# Designing an antibody against a barstar domain-containing protein

What does a binder meet at this site? Most distinctively Y133, a tyrosine that is the very last residue of the target chain. Around it lie small nonpolar residues such as V3, the arginines R27, R29 and R101, an acidic stretch at D43 and E44, and a proline-rich loop from P65 to P67.

The target is a barstar (barnase inhibitor) domain-containing protein from Planctomycetia. Barstar itself is a well-known bacterial inhibitor of the ribonuclease barnase.

Target sequence: MGVAVFIVAEPSDRHFDLDVSGKALARSRLDSRKPGNGLRALDEFFSTSPDEAAAAYSDFLDEAPPPEGGFPPERWFAAADGLATVRALLAYLAANPTDTRNTQAVLDDLHDFERILTALDAAGVRWHLDIDY

The binder is an antibody Fv, a heavy and a light variable domain. Residues are numbered sequentially along each chain, not by an antibody scheme.

Starting design: VH: EVQLLESGGDLIQPGGSLRLSCAASGVLIKNYAMSWVRQAPGKGLEWVSIIFPSGFIDYADSVKGRFTISRDNSKNTLYLQMHSLRAEDTAVYYCARSSSKSGLHVWGKGTTVTVSS VL: DIVMTQSPSFLSASVGDRVTITCRASQGNDYNRAWYQQKPGKAPKLLIQAFGYPASGVPSRFSGSGSGTEFTLTISSLQPEDFATYYCQQRSIWGITFGQGTKVEIK

Modelled complex:
Amino acid sequence: MGVAVFIVAEPSDRHFDLDVSGKALARSRLDSRKPGNGLRALDEFFSTSPDEAAAAYSDFLDEAPPPEGGFPPERWFAAADGLATVRALLAYLAANPTDTRNTQAVLDDLHDFERILTALDAAGVRWHLDIDY
Amino acid sequence: EVQLLESGGDLIQPGGSLRLSCAASGVLIKNYAMSWVRQAPGKGLEWVSIIFPSGFIDYADSVKGRFTISRDNSKNTLYLQMHSLRAEDTAVYYCARSSSKSGLHVWGKGTTVTVSS
Amino acid sequence: DIVMTQSPSFLSASVGDRVTITCRASQGNDYNRAWYQQKPGKAPKLLIQAFGYPASGVPSRFSGSGSGTEFTLTISSLQPEDFATYYCQQRSIWGITFGQGTKVEIK
Repeated sequence: MGVAVFIVAEPSDRHFDLDVSGKALARSRLDSRKPGNGLRALDEFFSTSPDEAAAAYSDFLDEAPPPEGGFPPERWFAAADGLATVRALLAYLAANPTDTRNTQAVLDDLHDFERILTALDAAGVRWHLDIDY
Repeated sequence: EVQLLESGGDLIQPGGSLRLSCAASGVLIKNYAMSWVRQAPGKGLEWVSIIFPSGFIDYADSVKGRFTISRDNSKNTLYLQMHSLRAEDTAVYYCARSSSKSGLHVWGKGTTVTVSS
Repeated sequence: DIVMTQSPSFLSASVGDRVTITCRASQGNDYNRAWYQQKPGKAPKLLIQAFGYPASGVPSRFSGSGSGTEFTLTISSLQPEDFATYYCQQRSIWGITFGQGTKVEIK
């Protein structure tokens, strides 16, 4: 079990198959790679849910006061913005297939992300990236 | 009271090896992300390595392949094994504790490594 | 690879001044940021942790703010004991990146 990046969809009355774990993508270090042309790196799409923020904060209760205004709101991004980054990374790996170890597994993760973000974009559902350590 | 105490810093020649230890008390290090951070004389802070509760590990590019982080949970001790030491590795080395997604909220006092001919 | 730039690198200010230190990252996320204070010969001390909240025992004159790629540390009324070097920090999914530091001198 290792580090994995995954997609969180903004709550809606629609269902999406989000059961994809980006383990190879996380290990590739491509999440921090800026793809150029003003596009965000994948890790710029990270956010933390209020429940996760509260859990992370409780680890420090003996060292920090509780926040008076609650935790910052979860950030949501347009799926199209994520798609632009994912597609740029796919193009990058096509041109540079030896720049990652286990490149096929990284491509599989990126294709899974592209599929999910395409569905979210078509539905007008926003998203963010999260990480499981 | 949570305390971290580094040891093992020494004067050593380039190419040498050294193992740093960080003994923890008041906390079980297996439950936290543990880091090594160094500071060269008169310079800023530089993160060196991290080990997560899951056992997952990462290194700064400058030390990758030369340094190995590890822990012994039965001794509640964090280690940094250093090989192929260079002059630019001269620094005070701190161990530090965080949760998986937080800053480094507990620091040791540091141990000094000097790499010099 | 995140590049962190702190500004200013050095400042001199009087007791009672409001001081602002800015950190800009080449890319960023809002939940993995921190600020540290370091006095000569001592280990760094966490001032501001995730979500801009002060660490335990940190005086209320210290506050953090900002989002995305830019975040700030503010000292609302500088005190003589605030002479120190201040570092920002951000994290990718793996490692930690520190700013180069801001040395604050009291004049």

Nothing here has been tested at the bench: the structures and the effects on binding are all a model's predictions. Each trial alters the best design so far, called the parent.

## CDR-L2 and the proline-rich loop

Trial 1: Is the light Y53→W variant a poorer binder of the target than the parent?

Result: No, it is predicted to be a better binder, and it becomes the parent. Light Y53 sits in CDR-L2, but the starting design has no reliable predicted placement, so its old contacts cannot be described. Light W53 lies against target Y57 and P67, and its side chain hydrogen-bonds to the backbone of P65. Tryptophan's larger aromatic surface probably suits this ring-and-proline surface.

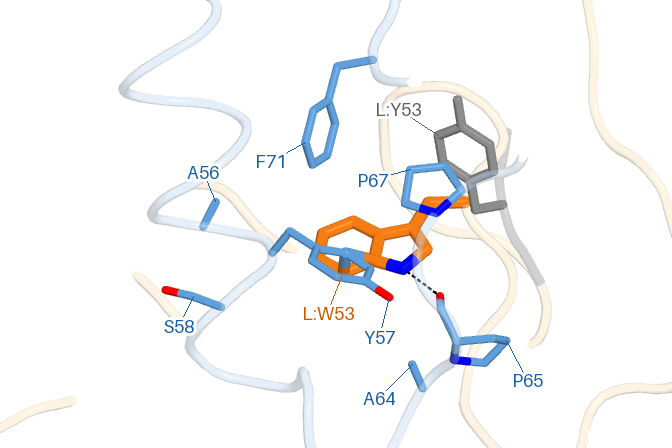
Light Y53→W, old side chain gray and new one orange, with target residues including Y57, P65 and P67 in blue. These views use one predicted model apiece and draw its polar contacts as dashes; a bond that most other predictions lack is treated as absent in the text.

## CDR-H2, CDR-H3 and the light-chain loops

Trial 2: After heavy F52→Y together with light W94→I, how well does this binder bind?

Result: Probably about as well as before, by prediction; the parent stays. Heavy Y52, in CDR-H2, keeps the contact with target Y133 that F52 had. In CDR-L3, light W94 touches V3, A26, R27 and R29 and hydrogen-bonds to the backbone of A26, whereas I94 keeps only R29. Light Q27 also loses its hydrogen bond to D43. Isoleucine is smaller, which may explain the reduced contact, but the two mutations' effects cannot be separated.

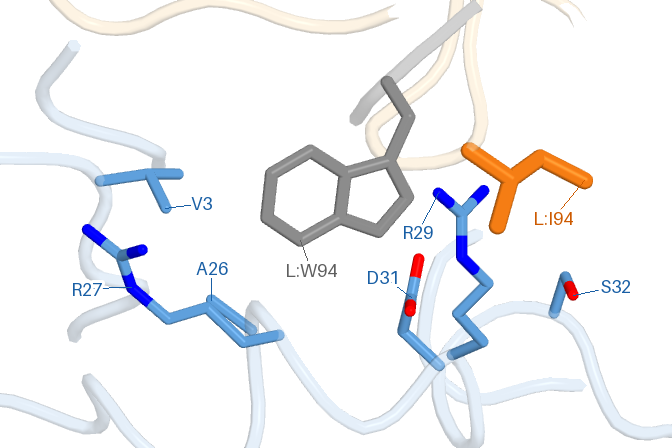
Light W94→I beside target residues V3, A26, R27 and R29.

Trial 3: Does heavy S98→R, paired with light I93→V, render the binder less effective at binding the target?

Result: Yes, far less effective, according to the model; the parent is kept. Heavy S98, in CDR-H3, makes only slight contact with target F60. Light I93, in CDR-L3, nestles against D31, F46 and I131, and its backbone hydrogen-bonds to Y133. The variant has no dependable predicted placement, so its new contacts are unknown. Arginine's bulk and charge may be hard to accommodate, but the trial cannot say which mutation does the harm.

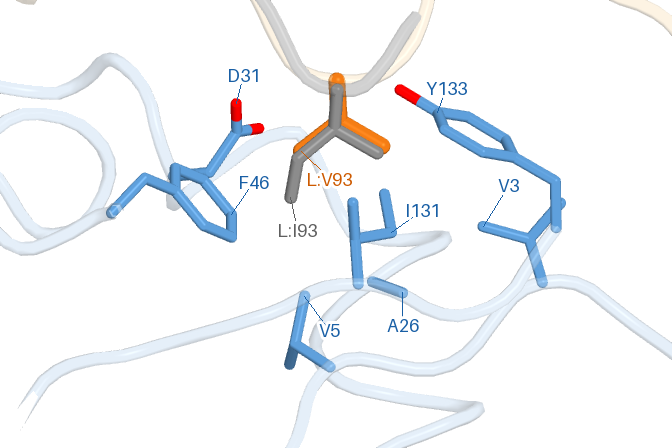
Light I93→V near target residues D31, F46, I131 and Y133.

Trial 4: Is the variant with heavy H105→D and light D30→E a poorer binder than the parent?

Result: Yes, a poorer binder is predicted, and the parent is unchanged. Heavy H105, in CDR-H3, rests on target F60 and both touches and hydrogen-bonds to E63. Light D30, in CDR-L1, forms a salt bridge with R75. The model cannot place the variant with confidence. An aspartate facing E63 would set two negative charges near each other, a plausible cost, though light D30→E may share the blame.

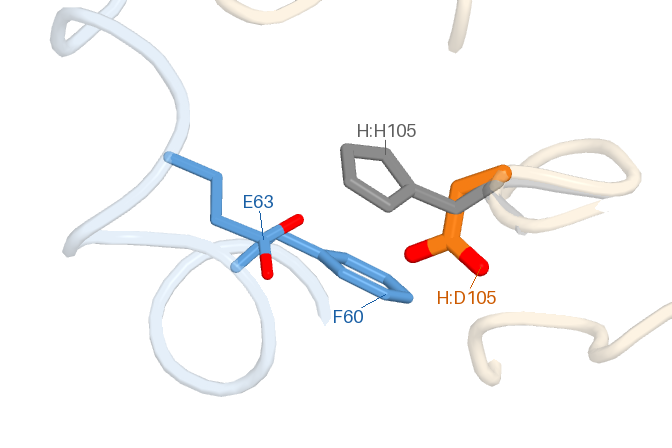
Heavy H105→D, the variant laid onto the earlier design's pose, with target F60 and E63.

## The end of the target chain

Trial 5: After heavy S54→D, how well does this binder bind?

Result: Probably better than before, the model predicts, so this design becomes the parent. In CDR-H2, the side chain of heavy S54 hydrogen-bonds to the backbone of target Y133. D54 instead touches G2, hydrogen-bonds to the backbone of V3 and forms a salt bridge with R27. The whole pose shifts: heavy A33 and P53 now meet Y133 and heavy F52 reaches V3, while light W53 loses Y57. The new charge pairing with R27 is the likeliest benefit.

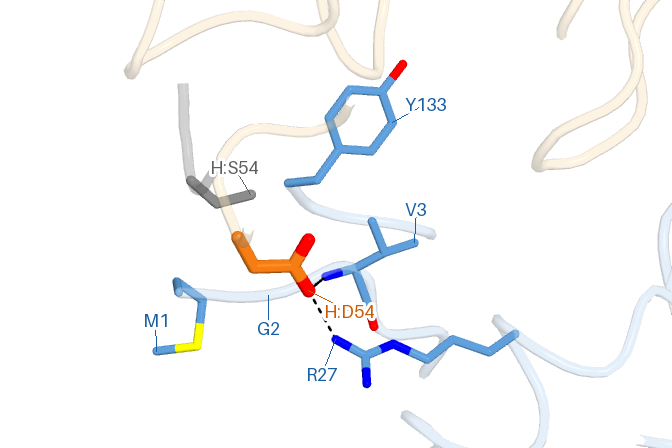
Heavy S54→D with target residues G2, V3, R27 and Y133.

Trial 6: Does heavy F52→Y, combined with light I93→L, render the binder less effective?

Result: Yes, less effective by prediction; the parent remains. Heavy Y52 still lies against target V3 and Y133. Light L93 keeps I93's contacts with A26, D31, F46 and I131, as well as its backbone hydrogen bond to D31. Heavy S99 even gains F60, and light R91 gains Y133. The contacts do not explain the decline, and the two mutations are not separated here.

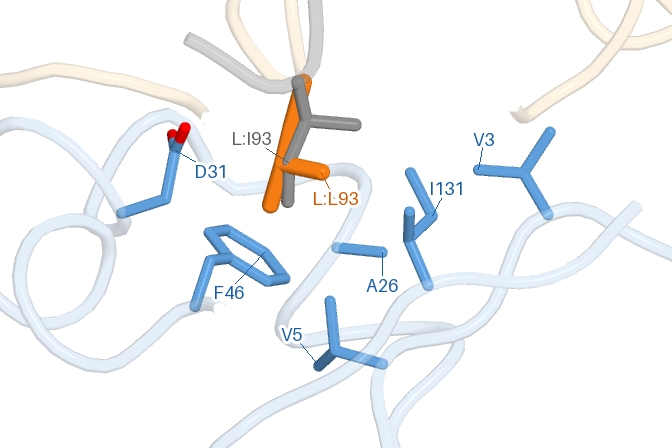
Light I93→L among target residues A26, D31, F46 and I131.

Trial 7: Is the light D30→N variant a poorer binder than the parent?

Result: No, an equivalent binder is predicted, and the parent stays in place. Light D30, in CDR-L1, forms a salt bridge with target R75; N30 replaces it with a hydrogen bond to the same residue. Asparagine is similar in size but uncharged, so the negative charge here probably adds little overall.

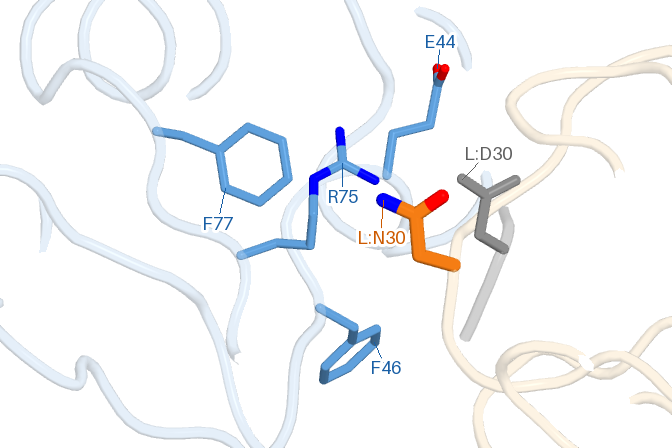
Light D30→N with target residues including R75 and E44.

Trial 8: After heavy F52→Y alone, how well does this binder bind?

Result: Probably less well than before, in the model's estimate; the parent is retained. The CDR-H2 side chain still touches target V3 and Y133. Around it, heavy A33 and P53 lose their contact with Y133, and heavy S99 loses its backbone hydrogen bond there. Light Q49 and W53 gain Y57. Tyrosine's added polar hydroxyl may fit poorly beside V3, a contact that F52 did not make in trial 2's parent.

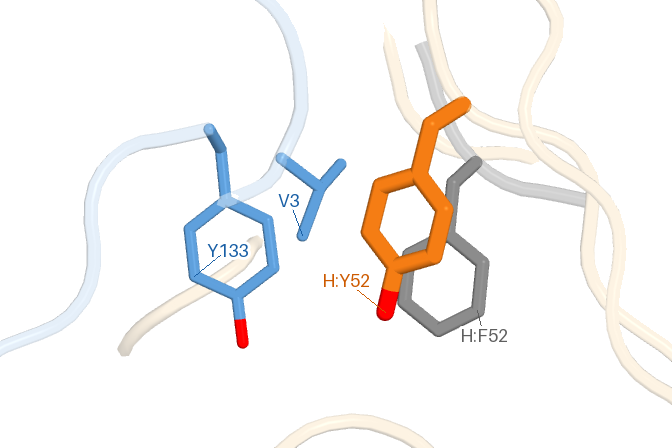
Heavy F52→Y beside target V3 and Y133.

## The acidic stretch and its neighbors

Trial 9: Does light N29→H render the binder less effective at binding the target?

Result: No; it is predicted to be equally effective, and the parent does not change. Light N29, in CDR-L1, touches target D43. H29 touches both D43 and E44. The larger ring probably accounts for the wider contact, but that brings no predicted gain.

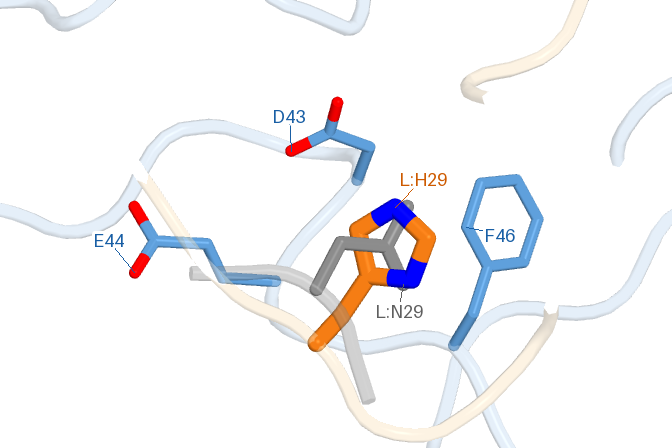
Light N29→H near target D43 and E44.

Trial 10: Is the light S92→Y variant a poorer binder than the parent?

Result: No, the prediction is an equivalent binder; the parent carries on. Light S92, in CDR-L3, has only marginal contact with target D31, S32 and D43, while Y92 lies firmly against S32 and D43. Elsewhere, heavy D61 gains a salt bridge with R29, but light S56 loses L61 and A64. Tyrosine's extra surface may simply be offset by such losses.

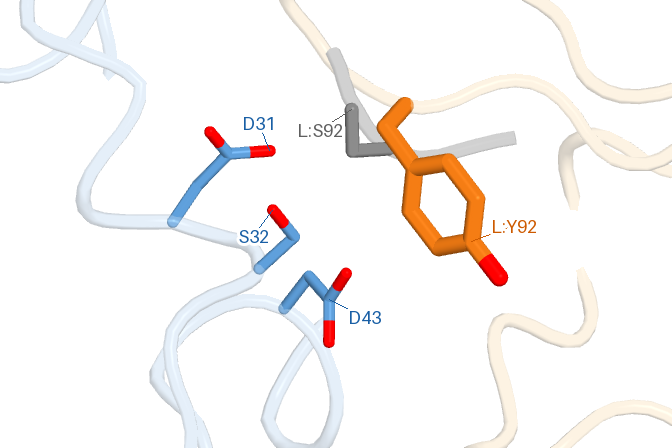
Light S92→Y with target residues D31, S32 and D43.

Trial 11: After heavy S100→Y with light N29→Y, how well does this binder bind?

Result: Probably less well than before, as modelled, so the parent is kept. Heavy S100, in CDR-H3, touches target D132 and Y133; Y100 trades D132 for A56. Light Y29 keeps D43 and adds F46. Meanwhile heavy A33 and P53 lose Y133. The bulk of a tyrosine may disturb the fit around Y133, but the trial does not show which mutation is responsible.

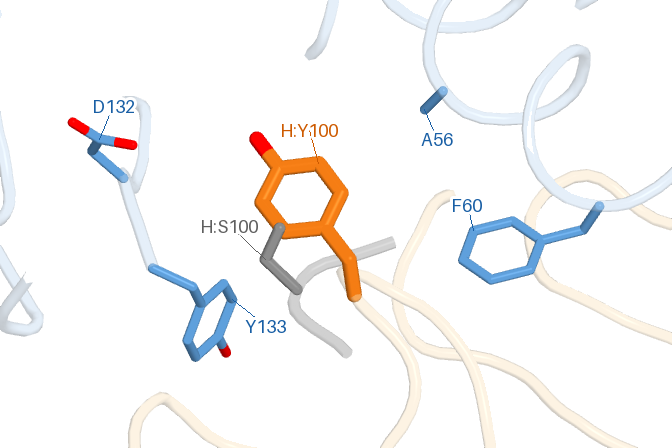
Heavy S100→Y, the old binder laid onto the new pose, with target residues including A56, D132 and Y133.

Trial 12: Does heavy D58→E, together with light Q27→L, render the binder less effective?

Result: No, more effective by prediction, and this design becomes the parent. In CDR-H2, heavy D58 forms a salt bridge with target R29; E58 pairs with both R29 and R101. In CDR-L1, light Q27 hydrogen-bonds to D43 and to the backbone of S32 while touching S32 and K34. L27 gives up those hydrogen bonds but touches S32, K34, D43 and E44. Glutamate's longer side chain may help it reach the second arginine, though the gain belongs to the pair.

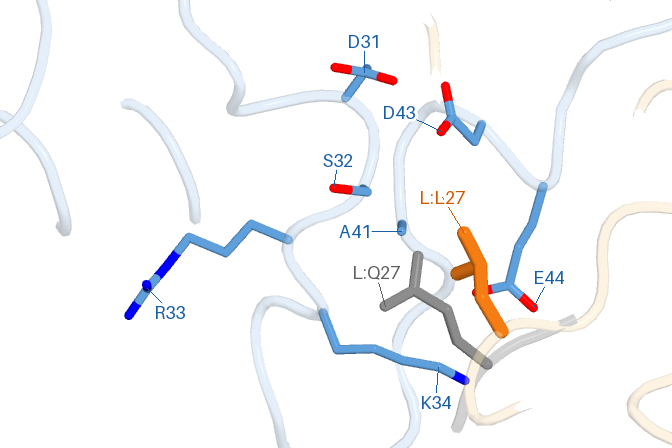
Light Q27→L with target residues including S32, K34, D43 and E44.

## Both chains around the arginines and Y133

Trial 13: Is the heavy D54→Q variant a poorer binder than the parent?

Result: Yes, a far poorer binder is predicted; the parent stands. Heavy D54 forms a salt bridge with target R27, hydrogen-bonds to the backbone of V3 and touches G2. With Q54 the model finds no trustworthy placement. Glutamine is polar but uncharged, so losing the charge pairing with R27 is a likely reason.

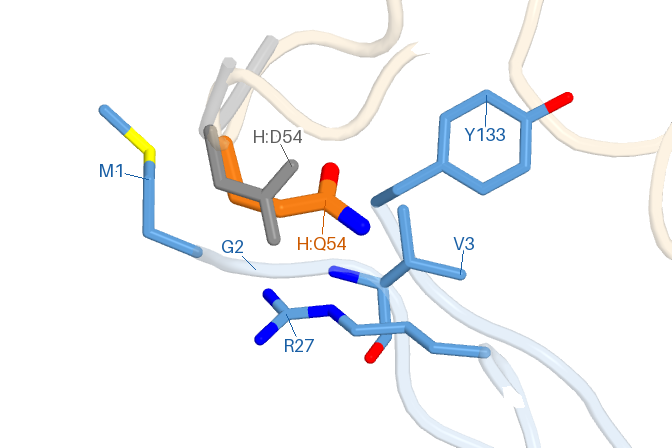
Heavy D54→Q, the variant laid onto the earlier design's pose, near target G2, V3 and R27.

Trial 14: After heavy A33→H with light S92→H, how well does this binder bind?

Result: Probably less well than before, the model suggests; the parent is unchanged. Heavy H33, in CDR-H1, still meets target Y133, as A33 does. Light H92 has the same faint contact with D31, S32 and D43 as S92. Heavy P53 loses Y133 and heavy F56 loses R101, while heavy E58 gains contact with R29. These mixed changes do not identify a cause.

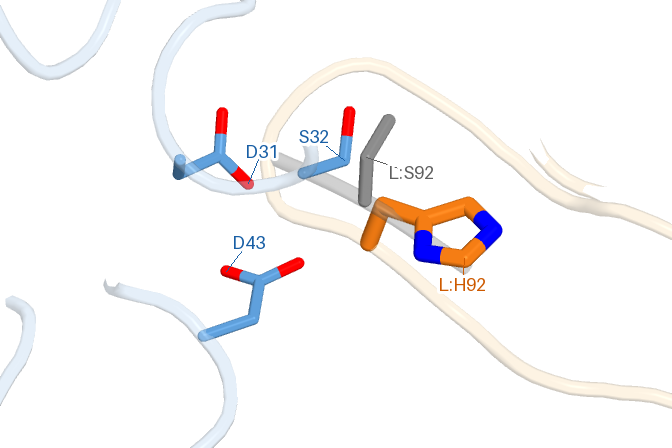
Light S92→H with target residues D31, S32 and D43.

Trial 15: Does light F51→N render the binder less effective at binding the target?

Result: Yes, less effective by prediction, and the parent remains. Light F51, in CDR-L2, rests on target P72; N51 has no lasting contact. Heavy A33 and P53 also lose Y133, although heavy K101 gains I131. Replacing a large nonpolar ring with a small polar side chain probably wastes the surface at P72.

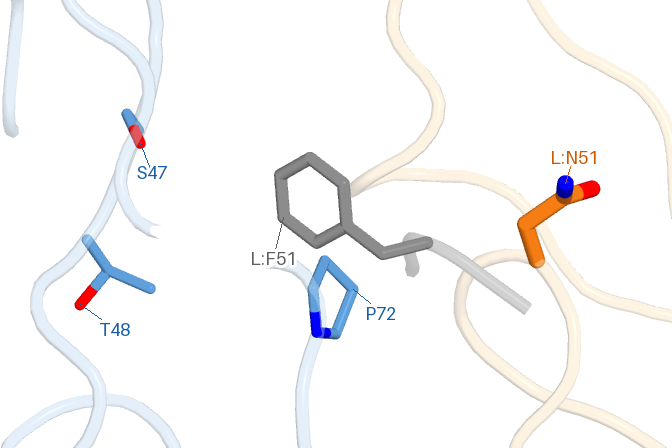
Light F51→N near target residues S47, T48 and P72.

Trial 16: Is the heavy E58→D variant a poorer binder than the parent?

Result: Yes, a poorer binder is predicted; the parent is retained. Heavy E58 forms salt bridges with target R29 and R101, while D58 keeps only R29. Heavy A33 and P53 lose Y133 as well. The shorter acid probably reaches less of the positive surface. With light L27 held fixed, this supports glutamate as a contributor to trial 12's gain.

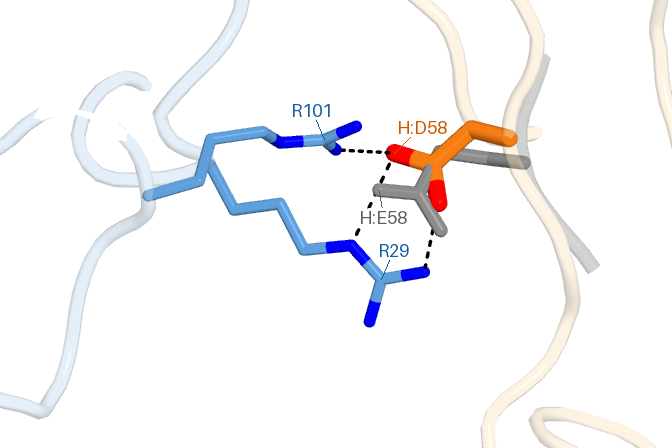
Heavy E58→D with target R29 and R101.

Trial 17: After heavy A33→H with light W94→I, how well does this binder bind?

Result: Probably better than before, according to the prediction, and this design becomes the parent. Heavy H33 keeps A33's contact with target Y133. Light W94 touches R29, whereas I94 touches R27 and R29. Light W53 regains its hydrogen bond to the backbone of P65, and light F51 gains F71, though heavy P53 and S100 lose Y133. The compact isoleucine may suit this spot now, but neither mutation can claim the gain alone.

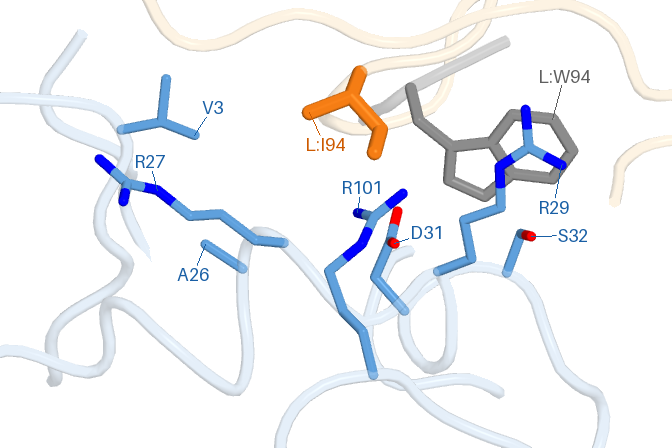
Light W94→I with target residues including R27, R29 and R101.

## What this target wants from a binder

Which design is best overall? It is the one from trial 17, predicted to bind far better than the start, with a confidently modelled interface. It carries heavy A33→H, S54→D and D58→E, and light Q27→L, Y53→W and W94→I.

Final design: VH: EVQLLESGGDLIQPGGSLRLSCAASGVLIKNYHMSWVRQAPGKGLEWVSIIFPDGFIEYADSVKGRFTISRDNSKNTLYLQMHSLRAEDTAVYYCARSSSKSGLHVWGKGTTVTVSS VL: DIVMTQSPSFLSASVGDRVTITCRASLGNDYNRAWYQQKPGKAPKLLIQAFGWPASGVPSRFSGSGSGTEFTLTISSLQPEDFATYYCQQRSIIGITFGQGTKVEIK

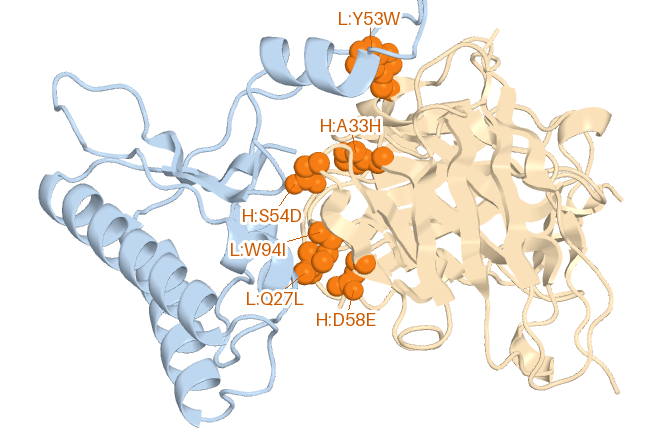
The whole final complex, target pale blue and binder pale orange, with side chains that differ from the start as orange spheres.

What do the predictions favor? First, acids in CDR-H2 facing the target's arginines: aspartate at heavy 54 for R27, where serine is poorer and glutamine far poorer, and glutamate at heavy 58 for R29 and R101, where aspartate is poorer. Next to them, heavy 52 favors phenylalanine against V3 and Y133.

On the light chain, CDR-L2 favors large aromatic residues: tryptophan at 53, over Y57 and the prolines, and phenylalanine at 51, near F71 and P72. Isoleucine at light 93 sits among V5, A26, F46 and I131. Valine and leucine there appear only in poorer pairs, so keeping isoleucine is cautious rather than proven.

Where is there freedom? Light 30 accepts aspartate or asparagine, light 29 asparagine or histidine, and light 92 serine or tyrosine, all with little predicted change. Leucine at light 27, histidine at heavy 33 and isoleucine at light 94 belong to improved pairs, but their separate effects remain open.

What should be avoided? The predictions speak against removing the acid at heavy 54 or the aromatic ring at light 51. They also advise caution with arginine at heavy 98, aspartate at heavy 105 and tyrosine at heavy 100, each seen only in a poorer pair. Whether any of these designs truly binds is still unknown.